# Substitutions in a minibinder against an IS110-family transposase protein

The target is a bacterial transposase IS116/IS110/IS902 C-terminal domain-containing protein.

Target sequence: MSKSITQDMKYSQSLMKNAEKNCVSRASRKYNKSRSYIYFWKARWDGSVESLANYALDHWIDLKRYAPEPETRKMLKTYHRQYGQYLKLKVSLKTNLITLLDEVFPGANTLFTSAPRKSDGHEKWVDFAVKFWHRECVCGGSEAAFAKRYQKWCQKHGYRFSEQKALQIYEIASSHPNTLPKAEDTKRLITYAVNQLTSITETLSSIQNEMLSLASVLPKFPVVMGMFGMGETLGPQLMAEIGNIERFERKQSLVAFAGVDAPAYQSGTFESQKRHISKRGSPRLPKTFFQVMNTILQHAPADDPVYQFLDRKRAEGKHYYVYMTAGANKFLRIYYGTVKAYLRQLDC

Starting binder sequence: GDDDDDDDDENRRKKKLLIALFFIFSILFAIFFELAKDRPEARKEQRKMYRKMRKLLRKAFKNGPPEEVLKELIELIKELVRLIKKAEKEKKR

Backbone model:
């Protein structure tokens, strides 16, 4: 009995010494400090699931000691700030492309409602505008000729072909006159606009992927990502802006930080709260929460308490911003309690 | 001792192991991401693993059977390990 305890202590000490040595060496040679924790664990792991399970059983409380929390949090927040800057540029570039398309193919930006492609963020209407940048690319020939070219384009890009959709596109192209000619200079301008929008969209996708990587080594990552409405995109953004949960003494403090602590029952009151959020809290948190609430409402998880609350308030006839803000309030109170309970059990 | 006390202790142990394994999964997930981020097919596999992990987390939050969640999580970790080893071989070429 006493020898068993002593051997456990010696094993733990040896493991900690090796871990610290490998982490420092690897971080100093190859990687910046914000990611050194990832390579620390990779270096210690021999590829065996049993060794991970045994280590977890013996040393689970020590697992969080190797997270370089301040450096990881700083870089995660920096990536999120950069995401916001590039998103503003994307909005401007998208508006520019739409303005050009209004002169060569009115309605082109409304032809498709499909979500952006998850791999790179590309939008179908933008991909379409590369090939069919002018209405005469569509209706300059017969409907049957366009349908053939559209089918070929769908096959090339992996999009589902619909003959009914081809007819719709032909009708829109035929119905709205252009104000710029189908000419090489016009095509060049459209090409410039598409290339800029596509490039910034890919940059945003890359930033989101890097944020997911940084967030994944934070101790709270599993429990945050397990909450309904949290995906690869919104979860890391939320973790970036909230930061260390311990900075909030009470759940009311977190709710106030996010600017969702007062019920919005008057339009003037709501407008005042909106401006207050911009001056004192994170300017990005309210937008993120509206996206989370929309995700919850769209999926309608019957046994989720935030969904049940949102659905009840909506059924009571509450105004959209009222029930969305109240839903965000409830979500944050659950977030606070859930994260703190999880971290407390991890420390034991 | 009392059967209620023994059951509570065993459930507490299982919950601690579950929490530790979810954390280990997160570390392995980050390792795989760094190996796979330039390869779209590997990134698709990573997203599948992530969705399965989220499903297990939600089951655990609803007080699902801890033994079932543990078994499923261990299998998920084994699959993630296979993906990491595959990605390491492809990187070395």
């Amino acid at each position: 009995m006493s020898k068993s305890i002593t051997q456990d202590m010696k094993y733990s000490q040896s493991l900690m010494k090796n871990a610290e040595k490998n982490c420092v060496s690897r971080a100093s040679r190859k990687y910046n400090k914000s990611r050194s924790y990832i390579y620390f664990w990779k270096a210690r792991w021999d590829g065996s699931v049993e060794s991970l399970a045994n280590y977890a059983l013996d040393h689970w409380i020590d697992l969080k000691r190797y997270a370089p929390e301040p450096e990881t949090r700083k870089m995660l927040k920096t990536y999120h700030r950069q995401y916001g800057q590039y998103l503003k540029l994307k909005v401007s570039l998208k508006t520019n492309l739409i303005t050009l398309l209004d002169e060569v193919f009115p309605g082109a930006n409304t032809l498709f409602t499909s979500a952006p492609r998850k791999s790179d963020g590309h939008e179908k209407w933008v991909d379409f505008a590369v090939k069919f940048w002018h209405r005469e690319c569509v209706c300059g020939g017969s409907e049957a000729a366009f349908a053939k070219r559209y089918q070929k384009w769908c096959q090339k890009h992996g999009y589902r072909f619909s003959e009914q959709k081809a007819l719709q596109i032909y009708e829109i192209a035929s119905s709205h006159p252009n104000t710029l000619p189908k000419a090489e200079d016009t095509k060049r301008l459209i090409t410039y606009a598409v290339n800029q929008l596509t490039s910034i969209t890919e940059t945003l996708s890359s930033i989101q992927n890097e944020m997911l990587s940084l967030a994944s080594v934070l101790p709270k990552f599993p429990v945050v990502m397990g909450m309904f409405g949290m995906g690869e995109t919104l979860g890391p953004q939320l973790m970036a802006e909230i930061g260390n949960i311990e900075r909030f003494e009470r759940k009311q403090s977190l709710v106030a930080f996010a600017g969702v602590d007062a019920p919005a029952y008057q339009s003037g009151t709501f407008e005042s709260q909106k401006r207050h959020i911009s001056k004192r809290g994170s300017p990005r948190l309210p937008k993120t929460f509206f996206q989370v609430m929309n995700t919850i409402l769209q999926h309608a998880p019957a046994d989720d308490p935030v969904y049940q609350f949102l659905d009840r308030k909506r059924a009571e006839g509450k105004h959209y911003y009222v029930y969305m803000t109240a839903g965000a309030n409830k979500f944050l109170r659950i977030y606070y309690g859930t994260v703190k309970a999880y971290l407390r059990q991890l420390d034991c | 001792g009392d059967d209620d006390d023994d059951d509570d202790d065993e459930n507490r142990r299982k919950k601690k192991l579950l929490i530790a394994l979810f954390f280990i999964f997160s570390i392995l997930f980050a390792i795989f991401f760094e190996l796979a981020k330039d390869r779209p097919e590997a990134r698709k596999e990573q997203r599948k693993m992530y969705r399965k992990m989220r499903k297990l987390l939600r089951k655990a939050f609803k007080n699902g059977p801890p033994e079932e969640v543990l078994k499923e999580l261990i299998e998920l970790i084994k699959e993630l390990v296979r993906l990491i080893k595959k990605a390491e071989k492809e990187k070395k070429r």

All structures and outcomes here are computed predictions, plausible but not confirmed by measurement.

## Step 1: p.Ile24Phe

The substitution p.Ile24Phe, in binder helix 1, is predicted to be harmless, scoring about level with the starting design. Ile24 lies against target Leu52 and Leu63, whereas the larger phenylalanine meets target Trp45. The binder shifts, and its Ile27, Ala30 and Ile31 lose contact with target Trp41, Ile38 and Lys42, respectively. The ring seems to rearrange the packing without improving it. The starting design remains the reference, meaning the best design so far, on which each step is built.

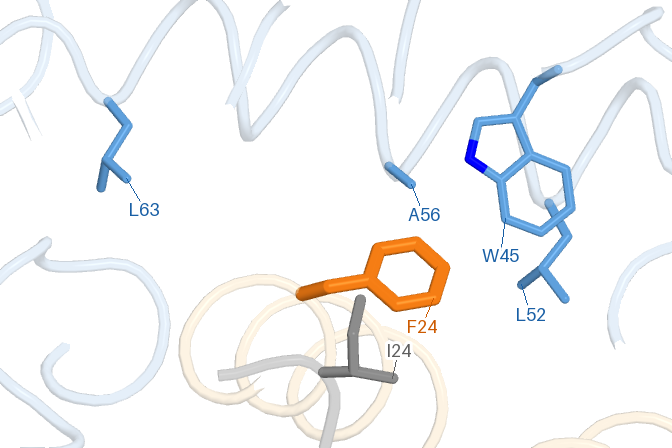
The site of p.Ile24Phe, with the old side chain in gray, the new one in orange, and target Trp45, Leu52, Ala56 and Leu63 in blue. The close-ups each come from a single predicted structure, whose polar contacts are dashed; the text counts only contacts that most of the models share.

## Step 2: p.Lys16Leu + p.Ile84Arg

Together, p.Lys16Leu + p.Ile84Arg score far below the reference and are dropped. Beforehand, Lys16 in binder helix 1 rests on target Trp60, and Ile84 in helix 3 on target Trp45. Afterwards the binder cannot be placed reliably, so there are no new contacts to interpret. Removing one charge or putting another at a hydrophobic contact could each be responsible.

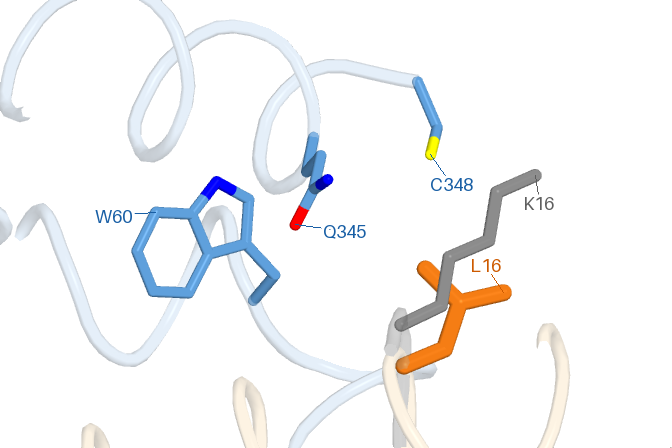
The site of p.Lys16Leu, with target Trp60, Gln345 and Cys348.

## Step 3: p.Ala30Leu

In helix 1, p.Ala30Leu is predicted to be very harmful. The methyl group of Ala30 sits against target Ile38, and with leucine there the model finds no dependable binding arrangement. The likely reason is a lack of room where the helix runs close to the target. Alanine stays.

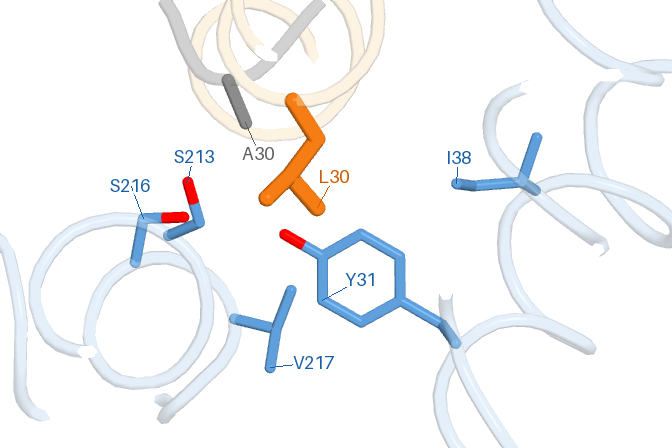
The substitution p.Ala30Leu among target Tyr31, Ile38, Ser213, Ser216 and Val217.

## Step 4: p.Lys62Arg

The loop substitution p.Lys62Arg scores about the same as the reference and is not kept. Either positive side chain forms a salt bridge with target Asp303, so arginine apparently adds little. Binder Ile27 and Glu34 lose their packing against target Tyr37 and Ile38, at no evident cost.

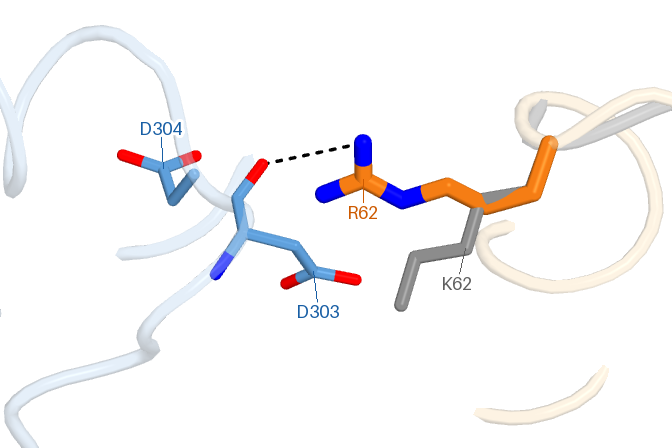
The substitution p.Lys62Arg beside target Asp303 and Asp304.

## Step 5: p.Leu57Met

In helix 2, p.Leu57Met is predicted to be helpful and enters the reference. Leucine covers target Pro222 and Gly226, while methionine keeps both and also reaches Val223 and Tyr342. Its longer, unbranched chain probably follows this nonpolar surface more closely.

Nearby, binder Tyr50 and Arg54 gain hydrogen bonds to the backbone of target Gly231 and Met225. Some packing is lost elsewhere, including that of binder Leu28 on target Leu52.

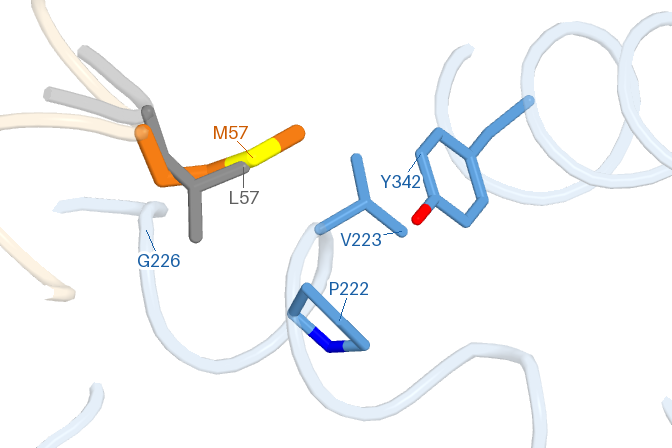
The substitution p.Leu57Met with target Pro222, Val223, Gly226 and Tyr342.

## Step 6: p.Arg43Gln + p.Arg58Asn

With p.Arg43Gln + p.Arg58Asn, both in helix 2, the design scores far below the reference. Arg43 packs against and hydrogen-bonds to target Asn209, but glutamine finds no lasting partner. Arg58 bonds to the backbone of target Gly226 and lies against Phe228, while asparagine only grazes Gly226. Binder Glu88 also loses a salt bridge to target Lys42.

The shorter, neutral amides probably lack arginine's reach, although the loss cannot be assigned to either alone. Both arginines stay.

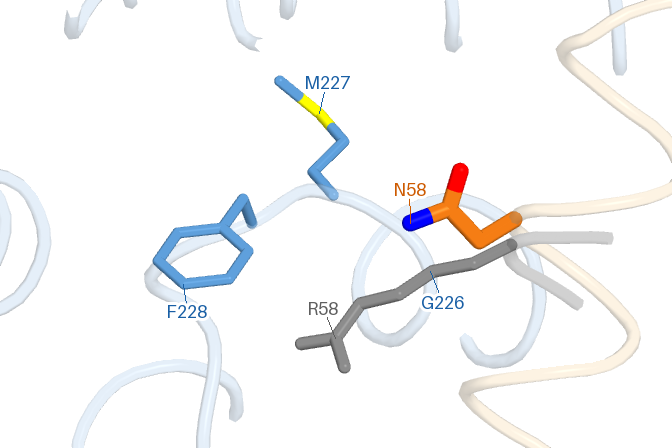
The site of p.Arg58Asn, with target Gly226, Met227 and Phe228.

## Step 7: p.Phe22Tyr

Adding a hydroxyl in helix 1 through p.Phe22Tyr is predicted to be strongly harmful. Both rings sit on target Pro222, so that contact does not explain the result. Farther away, binder Ala30 loses target Ile38, and binder Glu34 loses its hydrogen bond to target Ser213, though some new packing appears elsewhere. One possibility is that a polar group with no bonding partner is costly here. Phenylalanine is retained.

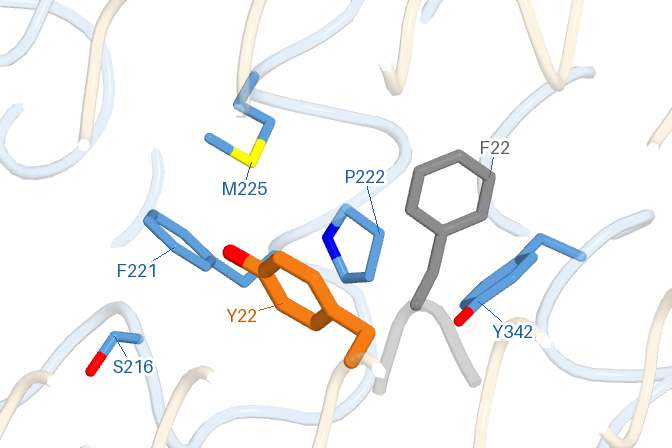
The substitution p.Phe22Tyr near target Phe221, Pro222, Met225 and Tyr342.

## Step 8: p.Lys16Arg

The charge-preserving p.Lys16Arg is predicted to be harmless, with no real gain. In the current reference, Lys16 only brushes target Cys348. Arginine lies against target Trp60 and Cys348 and hydrogen-bonds to the latter's backbone. Extra contacts thus need not make a better design, and lysine stays.

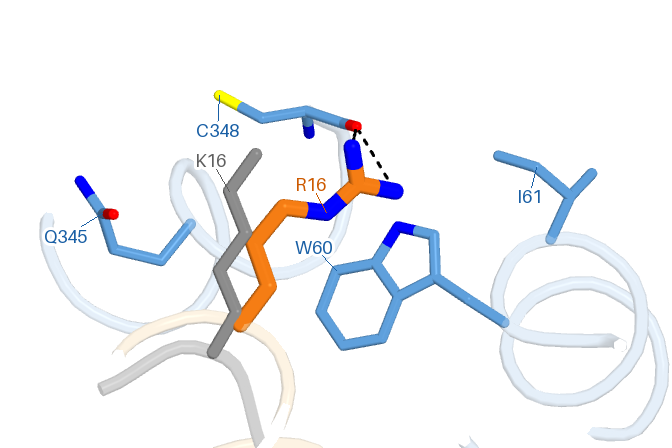
The substitution p.Lys16Arg with target Trp60, Ile61, Gln345 and Cys348.

## Step 9: p.Ile19Ala + p.Phe33Tyr

The helix 1 pair p.Ile19Ala + p.Phe33Tyr scores above the reference, and both are carried forward. Ala19 gives up isoleucine's contact with target Gln345, but still touches Tyr342 and Leu346 and keeps the hydrogen bond from its own backbone to Tyr342. Tyr33 preserves the ring's packing on target Asn209 and Ser213 and adds packing and a hydrogen bond with Glu210. Binder Glu34, meanwhile, loses its bond to target Ser213.

A hydroxyl plausibly suits this polar patch, where it has a partner, but neither substitution is tested alone.

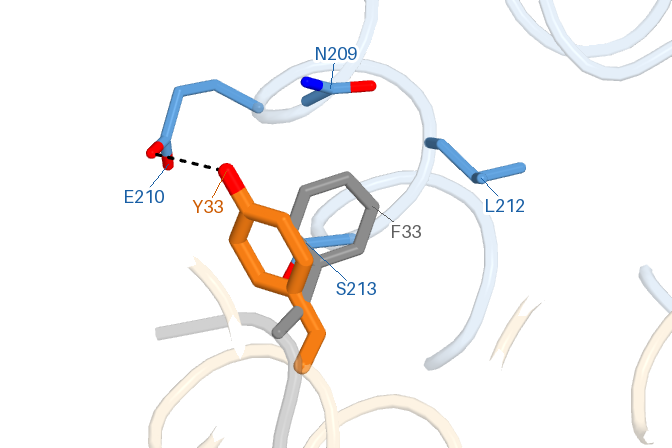
The site of p.Phe33Tyr, with target Asn209, Glu210, Leu212 and Ser213.

## Step 10: p.Lys16Leu

On its own, p.Lys16Leu is predicted to be harmful and is set aside. In this reference, Lys16 contacts target Trp60 and Cys348 and donates a hydrogen bond to the Cys348 backbone. Leucine keeps only Trp60, and new packing by binder Ile31 on target Trp41 and Lys42 does not make up the difference.

Since arginine is tolerated, a long, positive side chain seems to suit this spot at the end of the target chain. Leucine may therefore account for part of the loss in step 2.

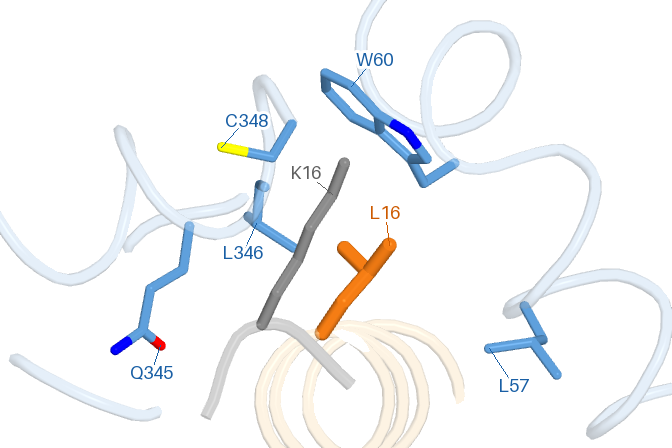
The substitution p.Lys16Leu among target Leu57, Trp60, Leu346 and Cys348.

## Step 11: p.Met57Gln + p.Glu88Met

Combining p.Met57Gln + p.Glu88Met gives a design that scores far below the reference, so neither is kept. Gln57 touches the same target residues as methionine now does: Pro222, Val223 and Gly226. Position 88, in binder helix 3, has no persistent target contact before or after. The binder shifts, and its Lys62 gains a salt bridge to target Asp303.

Placing a polar amide on a nonpolar patch is a plausible cost, but an effect of Met88 cannot be excluded.

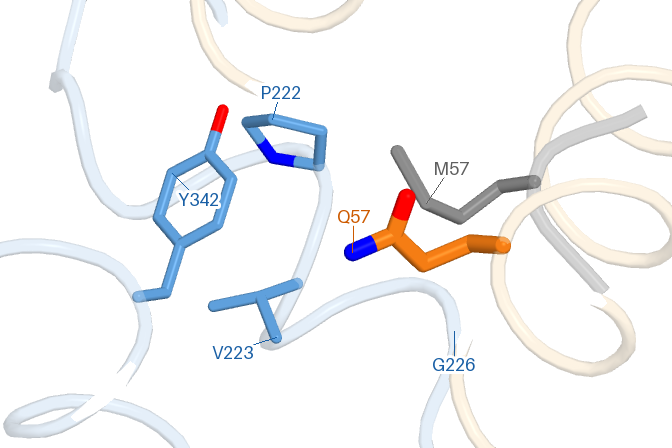
The site of p.Met57Gln, with target Pro222, Val223, Gly226 and Tyr342.

## Step 12: p.Tyr50Leu

The helix 2 substitution p.Tyr50Leu is predicted to be helpful and joins the reference. Tyrosine rests against target Phe221, Met225 and Glu232 and hydrogen-bonds to the Met230 backbone. Leucine forfeits the bond, keeps the packing and adds target Leu212. In this largely hydrophobic site, the fit of a compact aliphatic side chain appears to matter more than the hydrogen bond.

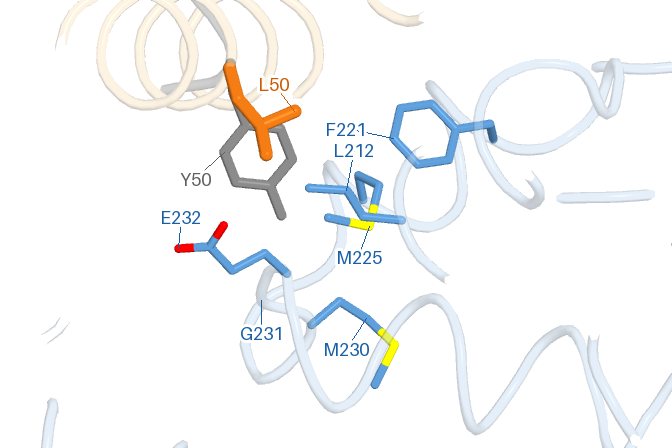
The substitution p.Tyr50Leu with target Leu212, Phe221, Met225, Met230 and Glu232.

## Step 13: p.Phe29Met + p.Arg54Asn

The pair p.Phe29Met + p.Arg54Asn is predicted to be very harmful and is discarded. In binder helix 1, Phe29 presses on target Leu212 and Ser216, whereas methionine only skims Ser216 and Val217. In helix 2, Asn54 still touches target Met225 but lacks arginine's hydrogen bonds to the Met225 and Met230 backbone.

The binder moves, losing among other contacts the salt bridge from its Glu34 to target Arg35. The missing ring, the missing bonds or both may be the cause.

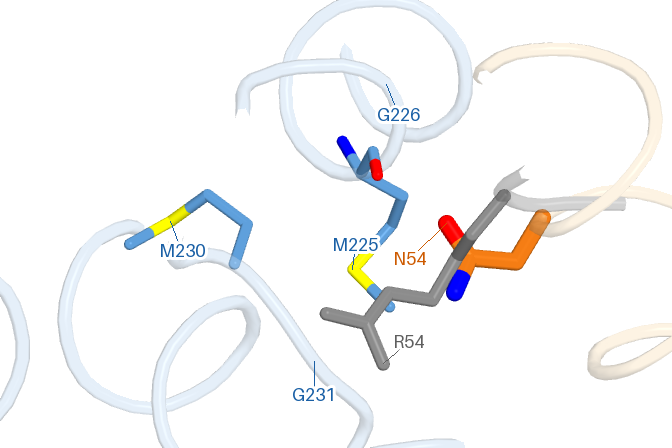
The site of p.Arg54Asn, with target Met225, Gly226, Met230 and Gly231.

## Step 14: p.Ala30Gly

With p.Ala30Gly the design scores about level with the reference, which keeps alanine. Glycine loses the contact with target Ile38 and only lightly meets Ser213 and Ser216. Binder Phe22 and Phe29 gain packing on target Tyr342 and Phe221. Taken with step 3, this suggests that smallness matters more at position 30 than the methyl contact itself.

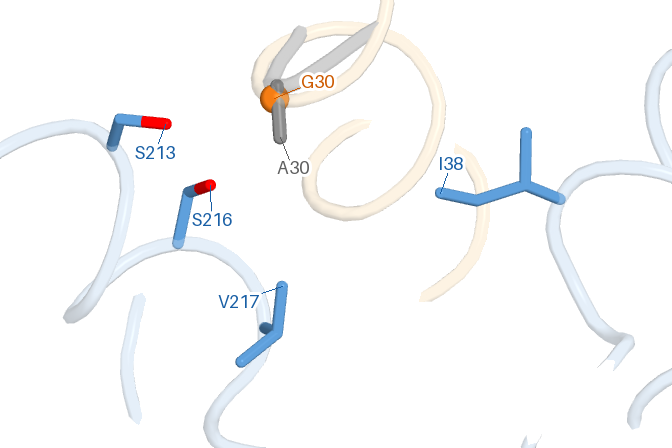
The substitution p.Ala30Gly among target Ile38, Ser213, Ser216 and Val217.

## Step 15: p.Phe23Ile + p.Ser26His

In helix 1, p.Phe23Ile + p.Ser26His score far below the reference and are not adopted. Phe23 lies against target Leu63, Leu218 and Pro219, and isoleucine trades these for Leu346. Ser26 hardly reaches the target, while histidine packs against Ser216, Val217, Phe221 and Pro222 and bonds to the backbone of Ser216 and Leu218.

These new contacts do not rescue the pair. Losing the aromatic ring may outweigh them, or histidine may itself crowd the interface.

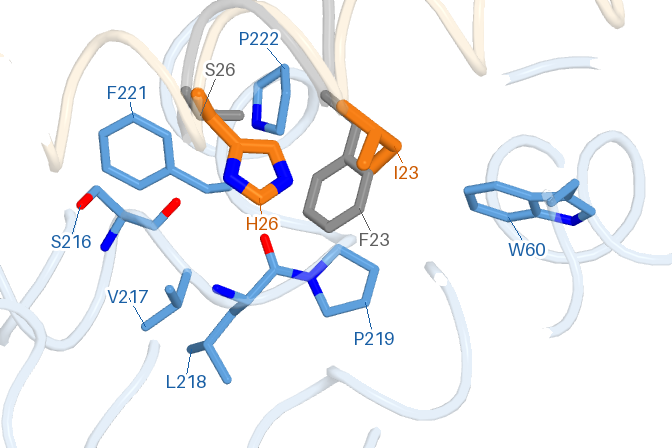
The substitutions p.Phe23Ile + p.Ser26His with target Ser216, Val217, Leu218, Pro219, Phe221 and Pro222.

## The resulting design

The best design carries p.Ile19Ala + p.Phe33Tyr + p.Tyr50Leu + p.Leu57Met. It scores far above the start, and its interface is predicted with confidence.

Final binder sequence: GDDDDDDDDENRRKKKLLAALFFIFSILFAIFYELAKDRPEARKEQRKMLRKMRKLMRKAFKNGPPEEVLKELIELIKELVRLIKKAEKEKKR

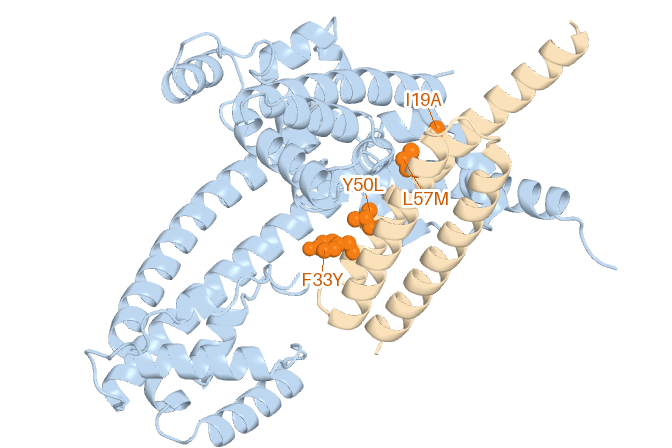
The whole final complex, with the target in pale blue, the binder in pale orange and the side chains that differ from the start as orange spheres.

## What this target wants from a binder

The predictions favor a hydrophobic face on binder helix 1, with Phe22 on target Pro222, Phe23 on target Leu63, Leu218 and Pro219, and Phe29 on target Leu212. Binder position 30 does best small, and alanine suffices at 19 alongside Tyr33. Polar groups flank this face: lysine or arginine at 16 near target Cys348, and Tyr33 bonding to target Glu210.

On helix 2, they favor nonpolar Leu50 and Met57 against the target surface around Phe221 to Gly226, with binder Arg54 and Arg58 reaching the target backbone. The evidence for binder positions 19, 23, 29, 33, 54 and 58 comes only from paired substitutions and is less certain.

The predictions argue against leucine at binder positions 16 or 30 and tyrosine at 22. More tentatively, they disfavor a polar residue at 57, removing the rings at 23 or 29, and shortening the helix 2 arginines at 43, 54 or 58.